# Mutating a nanobody against an Algimonas HPt domain

The target is an HPt domain-containing protein from Algimonas.

Target sequence: MSERQIDFDHLNKYVGGDVALTREIFGLFVHQTEMWGRGLDPASDDDVWESVTHSLKGSAKAVGAVNLATLCEAAEALVGDKRRMGARDVAVQNIEFAIEQIRTEIQRWEHAQSLKDLRGE

Starting nanobody: QVQLVESGGGSVQPGGSLRLSCVVSGYTFIIGAIGWFRQVPGKGLEWVSGIVLSSGTTYYADSVKGRFTISQDNAKNTVYLQMNSLKPEDTAMYYCAAGWLPFRAPELYEYWGKGTQVTVSS

Predicted complex (target, then binder):
């Protein structure tokens, strides 16, 4: 069984259980992972690689996606002398998988909220 | 390295207007969120307004809604805070901050300007 990818205790500290705000934050986060994911290219110059991985890390930390933030931090270091052959390819693979798990978790959360809406809750 | 520089602060009488500017430099690929925060000496930071740069979606604290307008000019890499109908309680140091999502908590913003003073007094 997969661990939860979103720390809802962290997120609720900042959104206070506001479903509409939470839905908006999740929508923006998903959009950002799509946008920055397209720029996540192992062949990129160090500056581009650092910018994209740093951005994914920052967005991940903000929503409480601790595993994604950790993967992005490790990826961010893969520049200069630490840019080893194949390391960025592995980092991209791991980051893309973590993003997929988060998107699935958000979809499950949205489905649960839709059921509550239908029940008047 | 992202840098933020605020300007446009000053002294005005109650009911007056000011427009703050936040010039953002140093980032190349990222559309995140810009927030305006304010601080009265001896108190914590108060979130005032925010904008998501990719969508243009704007947010306001209840205390400023209807009086303040946040906007962006992508050609100049600048975010503005138009402050109308100013009240003495709007007196504060105003900071712009850059983060990734439009949270209201200052600890979720990574980059900060040095602030610009707004004083509203008779």
């Amino acid at each position: 069984m997969s661990e939860r990818q979103i720390d809802f205790d962290h997120l609720n500290k900042y959104v206070g259980g506001d479903v509409a705000l939470t839905r908006e934050i999740f929508g923006l986060f998903v959009h950002q992972t799509e946008m920055w994911g397209r720029g996540l290219d192992p062949a990129s110059d160090d500056d581009v690689w650092e910018s994209v991985t740093h951005s994914l890390k920052g967005s991940a930390k903000a929503v409480g996606a601790v595993n994604l933030a950790t993967l992005c931090e490790a990826a961010e270091a893969l520049v200069g002398d630490k840019r080893r052959m194949g390391a960025r390819d592995v980092a991209v693979q791991n980051i893309e998988f973590a993003i997929e798990q988060i998107r699935t978790e958000i979809q499950r959360w949205e489905h649960a909220q839709s059921l509550k809406d239908l029940r008047g809750e | 390295q992202v840098q933020l520089v605020e300007s446009g602060g000053g002294s005005v009488q109650p009911g007056g207007s000011l427009r703050l500017s936040c010039v953002v430099s140093g980032y190349t690929f990222i559309i995140g969120a810009i927030g305006w925060f304010r601080q009265v000496p001896g108190k914590g930071l108060e979130w005032v307004s925010g904008i998501v740069l990719s969508s243009g979606t704007t947010y306001y604290a209840d205390s400023v809604k209807g009086r303040f307008t946040i906007s962006q000019d992508n050609a100049k890499n600048t975010v503005y805070l138009q402050m109308n109908s100013l009240k003495p309680e709007d007196t504060a140091m105003y900071y712009c901050a850059a983060g990734w999502l439009p949270f209201r908590a200052p600890e979720l913003y990574e980059y900060w300007g040095k602030g610009t003073q707004v004083t509203v007094s008779s």

All structures and outcomes here are computed, and none has been tested experimentally. Numbering is sequential along each chain, not an antibody scheme.

The starting binder lies across the target's helices, mainly through CDR3. Its W100 sits against target W36, H54, S55, G58 and S59, and makes a backbone hydrogen bond to Q32. Binder L101, P102 and F103 cover a hydrophobic patch around target I25, while A105, E107 and L108 gather around target Y14. CDR1 and CDR2 add peripheral contacts.

Each mutant is compared with the parent, the best design so far.

## I to L at position 30, W to F at 100

This mutant is predicted to lose to the parent on affinity. In CDR1, L30 keeps its contacts with target W36 and S55 and adds S51. The smaller ring at 100 shifts toward target L28, F29 and A62, leaving W36 and giving up the hydrogen bond to Q32. That shift may explain the loss, though neither mutation is isolated.

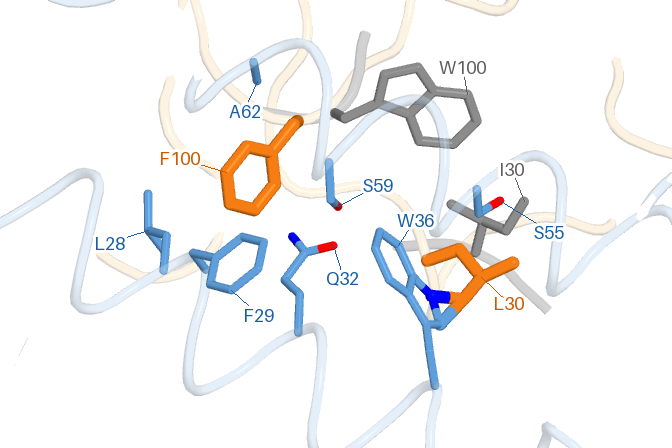
W to F at 100 and I to L at 30 near target Q32, W36 and S55, with old side chains gray, new ones orange and the target blue. Throughout, dashed lines are the polar contacts of just the one model drawn; the text follows the consensus of the predictions, so the two can differ.

## I to L at position 31, P to L at 102, E to D at 110

These mutations are predicted to be very harmful to binding, and no reliable pose emerges. Binder I31 has no stable contact to lose, but P102 rests on target I25 and L28, and E110 hydrogen-bonds to target H54. Removing proline may loosen CDR3, and aspartate has a shorter reach.

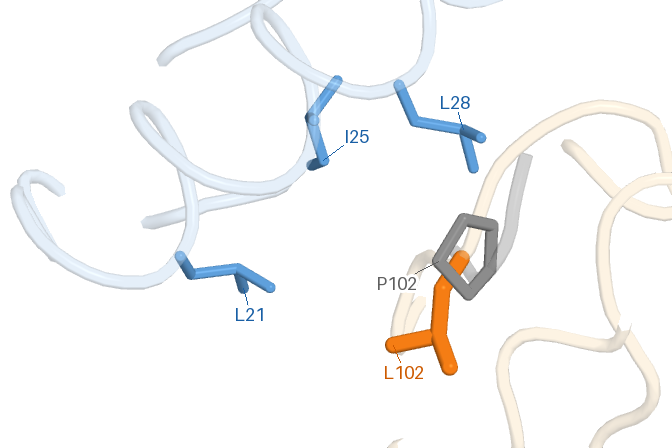
P to L at 102 beside target L21, I25 and L28.

## F to R at position 103, E to R at 107, Y to L at 111

The mutant likely ranks far below the parent as a binder and cannot be confidently placed. The parent's F103 nestles among target L11, Y14, I25 and A62, where a charge would probably be costly. The other mutations alter a contact with target Y14 and a faint one with H54.

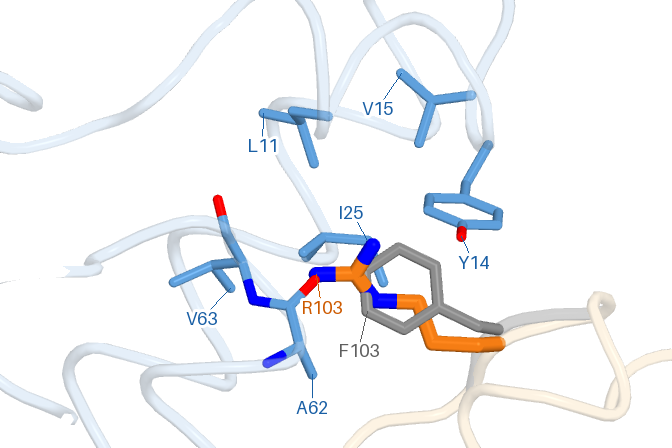
F to R at 103, overlaid on the parent's pose, near target L11, Y14 and I25.

## W to S at position 100

Carrying serine, the binder is impaired in predicted binding. The backbone hydrogen bond to target Q32 survives, but the ring's packing vanishes, and binder L101 loses target F29. This single mutation suggests that the side chain's bulk matters.

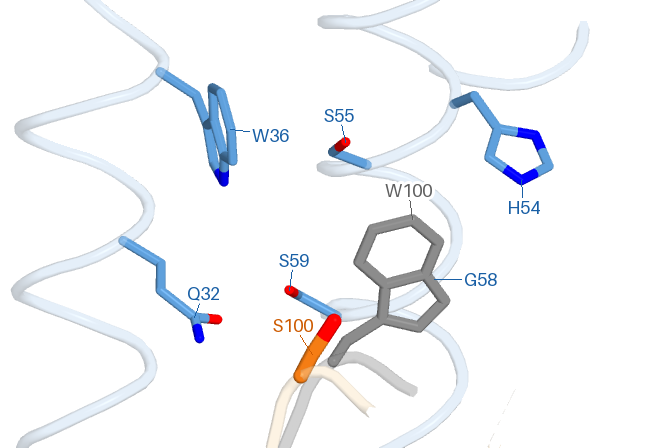
W to S at 100 near target Q32, W36 and S59.

## A to W at position 105, L to V at 108, E to Y at 110

The mutant loses heavily on predicted affinity, with no dependable pose. Binder A105 and L108 both touch target Y14 in the parent, so enlarging one and shrinking the other may spoil the fit. The carboxylate that bonds to target H54 also goes.

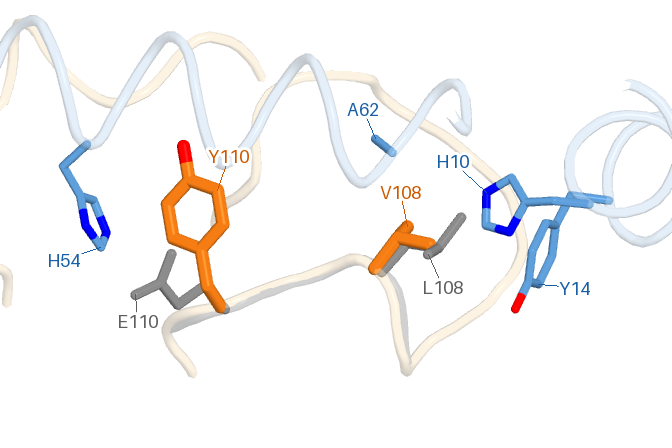
E to Y at 110 and L to V at 108, overlaid on the parent's pose, near target Y14 and H54.

## Y to N at position 59

This mutation appears inconsequential for predicted binding, and the parent stays. In CDR2, tyrosine lies against target E24 and hydrogen-bonds to it, whereas asparagine only grazes it. That contact seems dispensable.

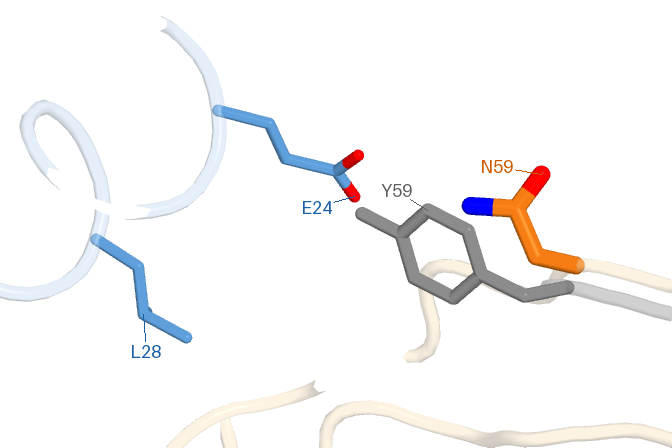
Y to N at 59 near target E24 and L28.

## I to V at position 30, T to D at 57, F to Y at 103

The mutant likely binds far more weakly than the parent, and its pose is uncertain. Valine trims a side chain that touches target W36 and S55, aspartate brings negative charge near target E24, and tyrosine adds a hydroxyl to the hydrophobic patch. Any of these could be responsible.

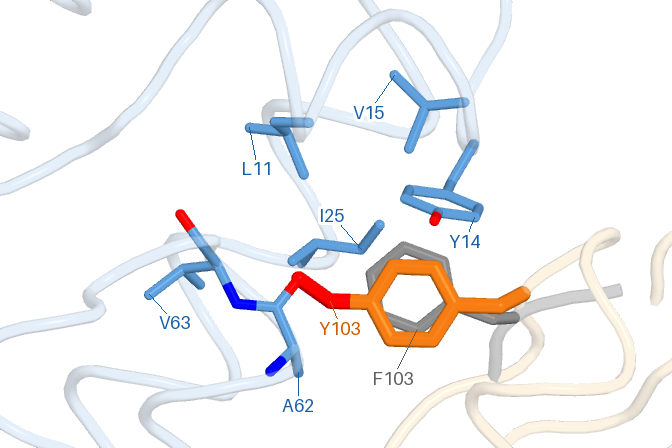
F to Y at 103 among target L11, Y14, I25 and A62.

## S to E at position 54, W to Y at 100

Carrying this pair, the binder is improved in predicted binding and becomes the parent. In CDR2, serine only brushes target H31, while the longer glutamate lies against it and forms a hydrogen bond. Y100 retains tryptophan's contacts except target H54. The new bond is a plausible source of the gain, but either mutation may contribute.

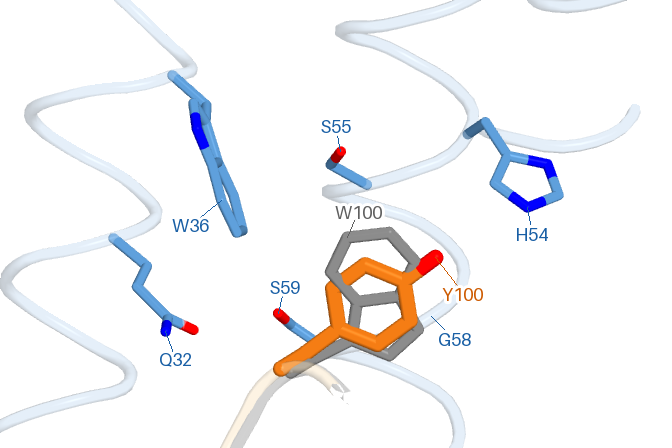
W to Y at 100 near target Q32, W36 and H54.

## E to D at position 54, Y to F at 100

Against the new parent, this mutant loses on predicted affinity. D54 still hydrogen-bonds to target H31 but no longer packs against it. F100 loses target W36, and binder L101 loses target I25. Both side chains shrink only a little, so close packing may matter here.

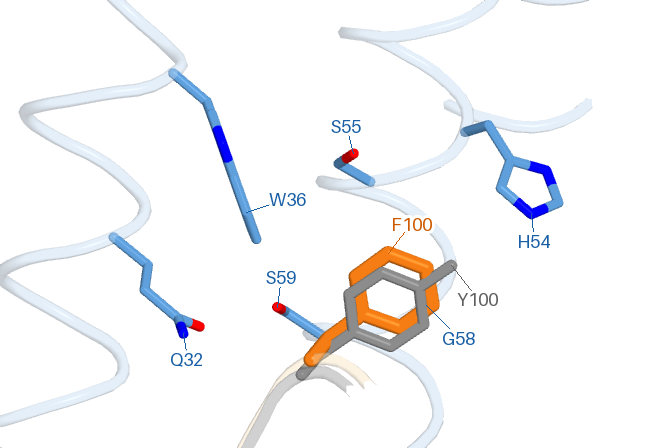
Y to F at 100 near target W36, S55 and G58.

## A to F at position 33

This CDR1 mutation is predicted to be highly beneficial and is carried forward. Neither side chain makes a lasting target contact. Elsewhere, binder Y111 gains a hydrogen bond to target H54, while L101 loses target I25. The ring may brace the binding loops, but the contacts alone do not explain so large a gain.

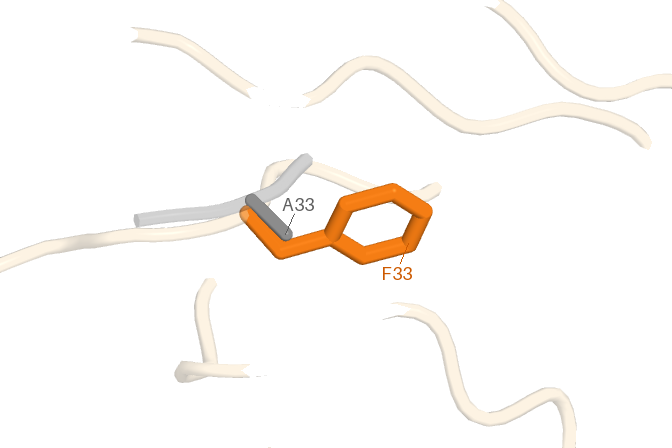
A to F at 33, with no target residue close enough to draw.

## T to N at position 28

The mutant likely ranks alongside the parent, which is retained. Threonine in this CDR1 position has no stable target contact, and asparagine only skims target S51, so the interface changes little.

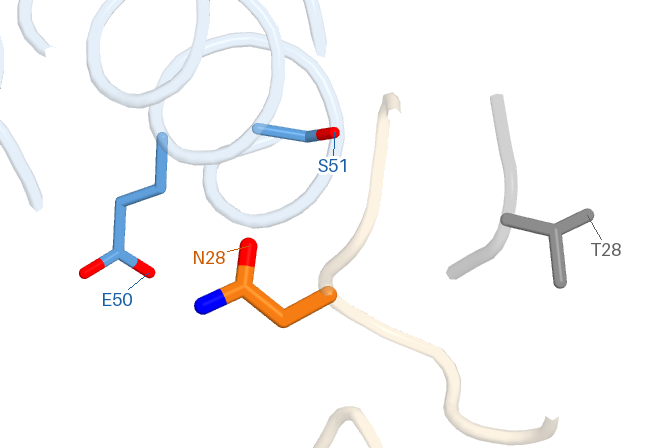
T to N at 28 near target E50 and S51, with the old binder overlaid on the new pose.

## F to Y at position 29, V to D at 52, Y to N at 59

Predicted binding is severely impaired, and no convincing pose is found. In the parent, F29 makes a backbone hydrogen bond to target W36, V52 touches target L28, and Y59 bonds to target E24. Since N59 alone was tolerated earlier, suspicion falls on the others, especially a charge placed against leucine.

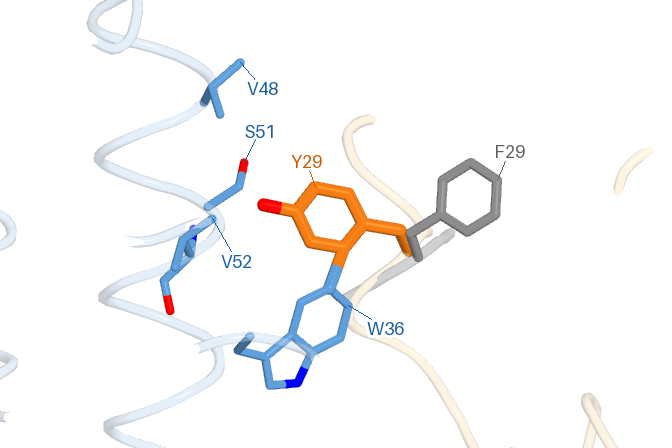
F to Y at 29 near target W36, V48 and S51.

## Y to F at position 100, P to S at 102, F to P at 103

This mutant loses badly on predicted affinity and has no trustworthy pose. Besides dropping the hydroxyl at 100, it removes the proline resting on target I25 and L28 and the ring lodged among target L11, Y14, V15, I25 and A62. Relocating proline probably also reshapes CDR3.

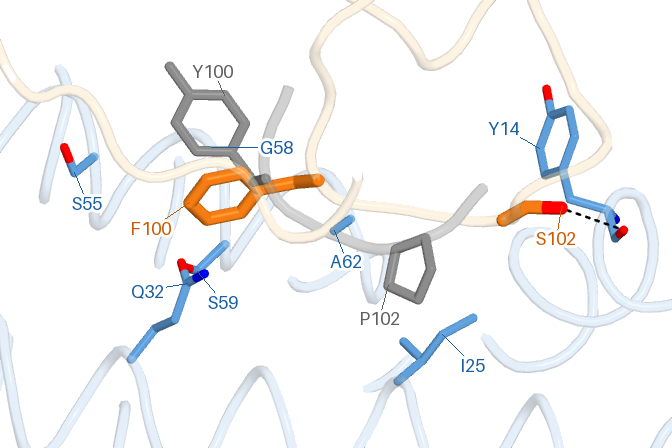
Y to F at 100 and P to S at 102 near target I25, Q32 and S59.

## Y to I at position 100

Isoleucine is predicted to be very harmful. It keeps the backbone bond to target Q32 and touches G58 and S59, but loses W36 and S55. Hydrogen bonds from binder I30 to target S55 and from binder Y111 to target H54 also disappear. Hydrophobicity alone seems insufficient, since a branched side chain cannot cover what a flat ring does.

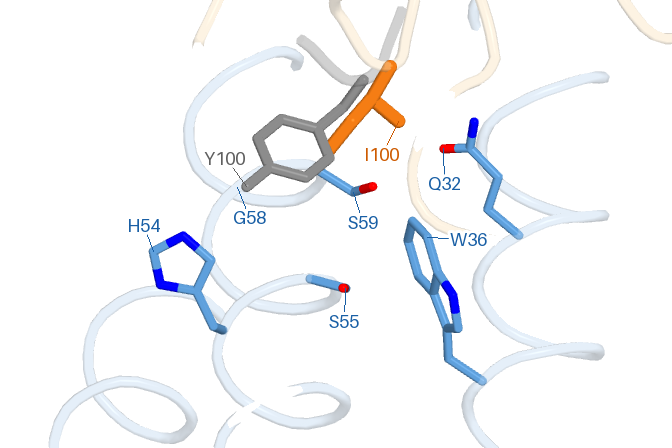
Y to I at 100 near target W36, S55 and S59.

## V to S at position 52, E to S at 54, Y to F at 100

The mutant likely ranks far below the parent as a binder. S52 still touches target L28, and F100 keeps tyrosine's contacts this time. However, S54 loses the hydrogen bond to target H31, and binder E107 loses its bond to target Y14. This fits a useful role for E54 without isolating it.

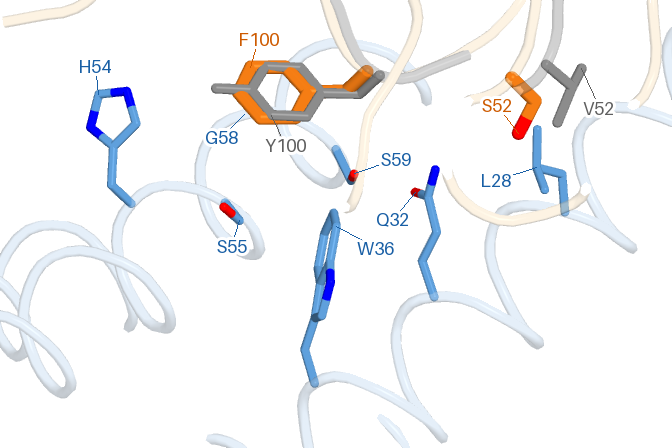
Y to F at 100 and V to S at 52 near target L28, Q32 and W36.

## T to N at position 28, I to Y at 31, T to K at 57

Carrying these mutations, the binder is improved in predicted binding and becomes the parent. Where I31 only grazes target W36, Y31 packs against M35 and W36 and makes a backbone hydrogen bond to Q32. K57 brings a complementary charge faintly into reach of target E24, and N28 makes no stable contact. Binder L101 gains target V63, though P102 loses target L28 and I30 loses its bond to target S55. The new ring is the likeliest contributor, but it is not tested alone.

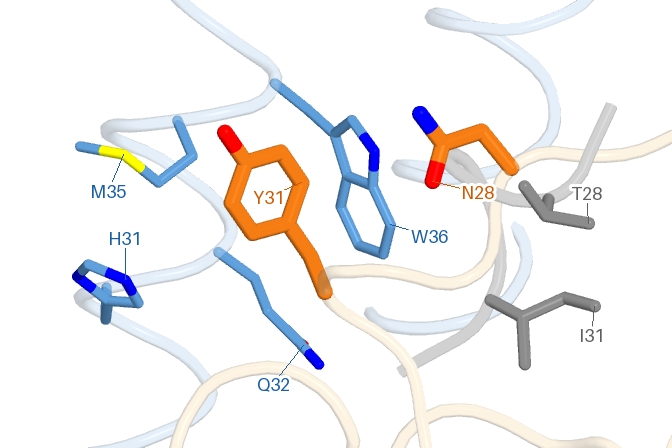
I to Y at 31 and T to N at 28 near target Q32, M35 and W36, with the old binder overlaid on the new pose.

## Y to I at position 31, F to V at 33, Y to W at 100

This mutant loses to the parent on predicted affinity. I31 gives up the contacts with target Q32, M35 and W36, while V33, like F33, has no lasting target contact. W100 regains target H54 and binder I30 regains target W36 and S55, which apparently does not make up for removing two CDR1 rings.

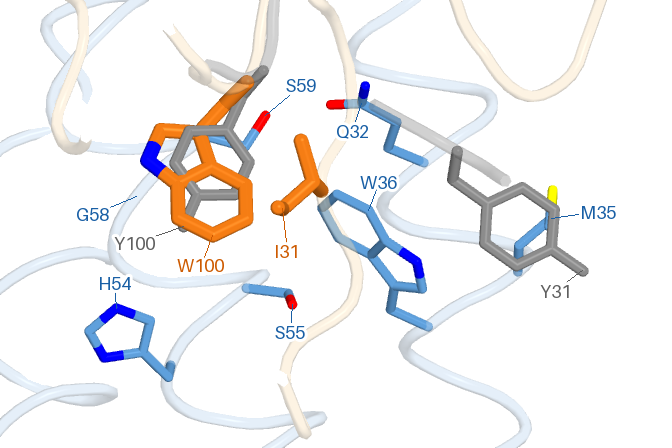
Y to W at 100 and Y to I at 31 near target M35, W36 and H54.

## The resulting design

The best design carries N28, Y31, F33, E54, K57 and Y100. It is predicted to bind far better than the start, with a confidently modelled interface.

Final sequence: QVQLVESGGGSVQPGGSLRLSCVVSGYNFIYGFIGWFRQVPGKGLEWVSGIVLESGKTYYADSVKGRFTISQDNAKNTVYLQMNSLKPEDTAMYYCAAGYLPFRAPELYEYWGKGTQVTVSS

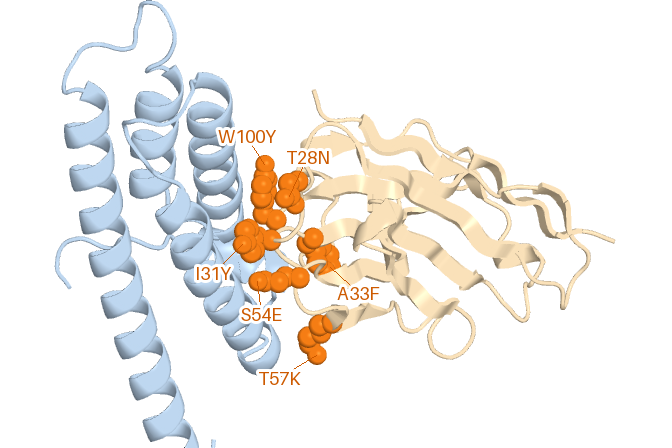
The final complex, with the target pale blue, the binder pale orange and the mutated side chains as orange spheres.

## What this target wants

The predictions favor an aromatic ring at binder position 100, covering target W36, S55, G58 and S59. Tyrosine or tryptophan serves, while serine and isoleucine do poorly. They also favor keeping binder L101, P102 and F103 on the hydrophobic patch, A105, E107 and L108 around target Y14, and E110 and Y111 bonded to target H54, although these are not probed individually.

Outside CDR3, the clearest predicted gain comes from F33, apparently indirectly. Binder Y31 against target M35 and W36, and binder E54 against target H31, each belong to a favorable combination. Binder positions 28 and 59 tolerate asparagine. The models argue against shrinking the ring at 100, against combinations that put charged or polar groups on hydrophobic contacts, and against remodeling several CDR3 positions at once.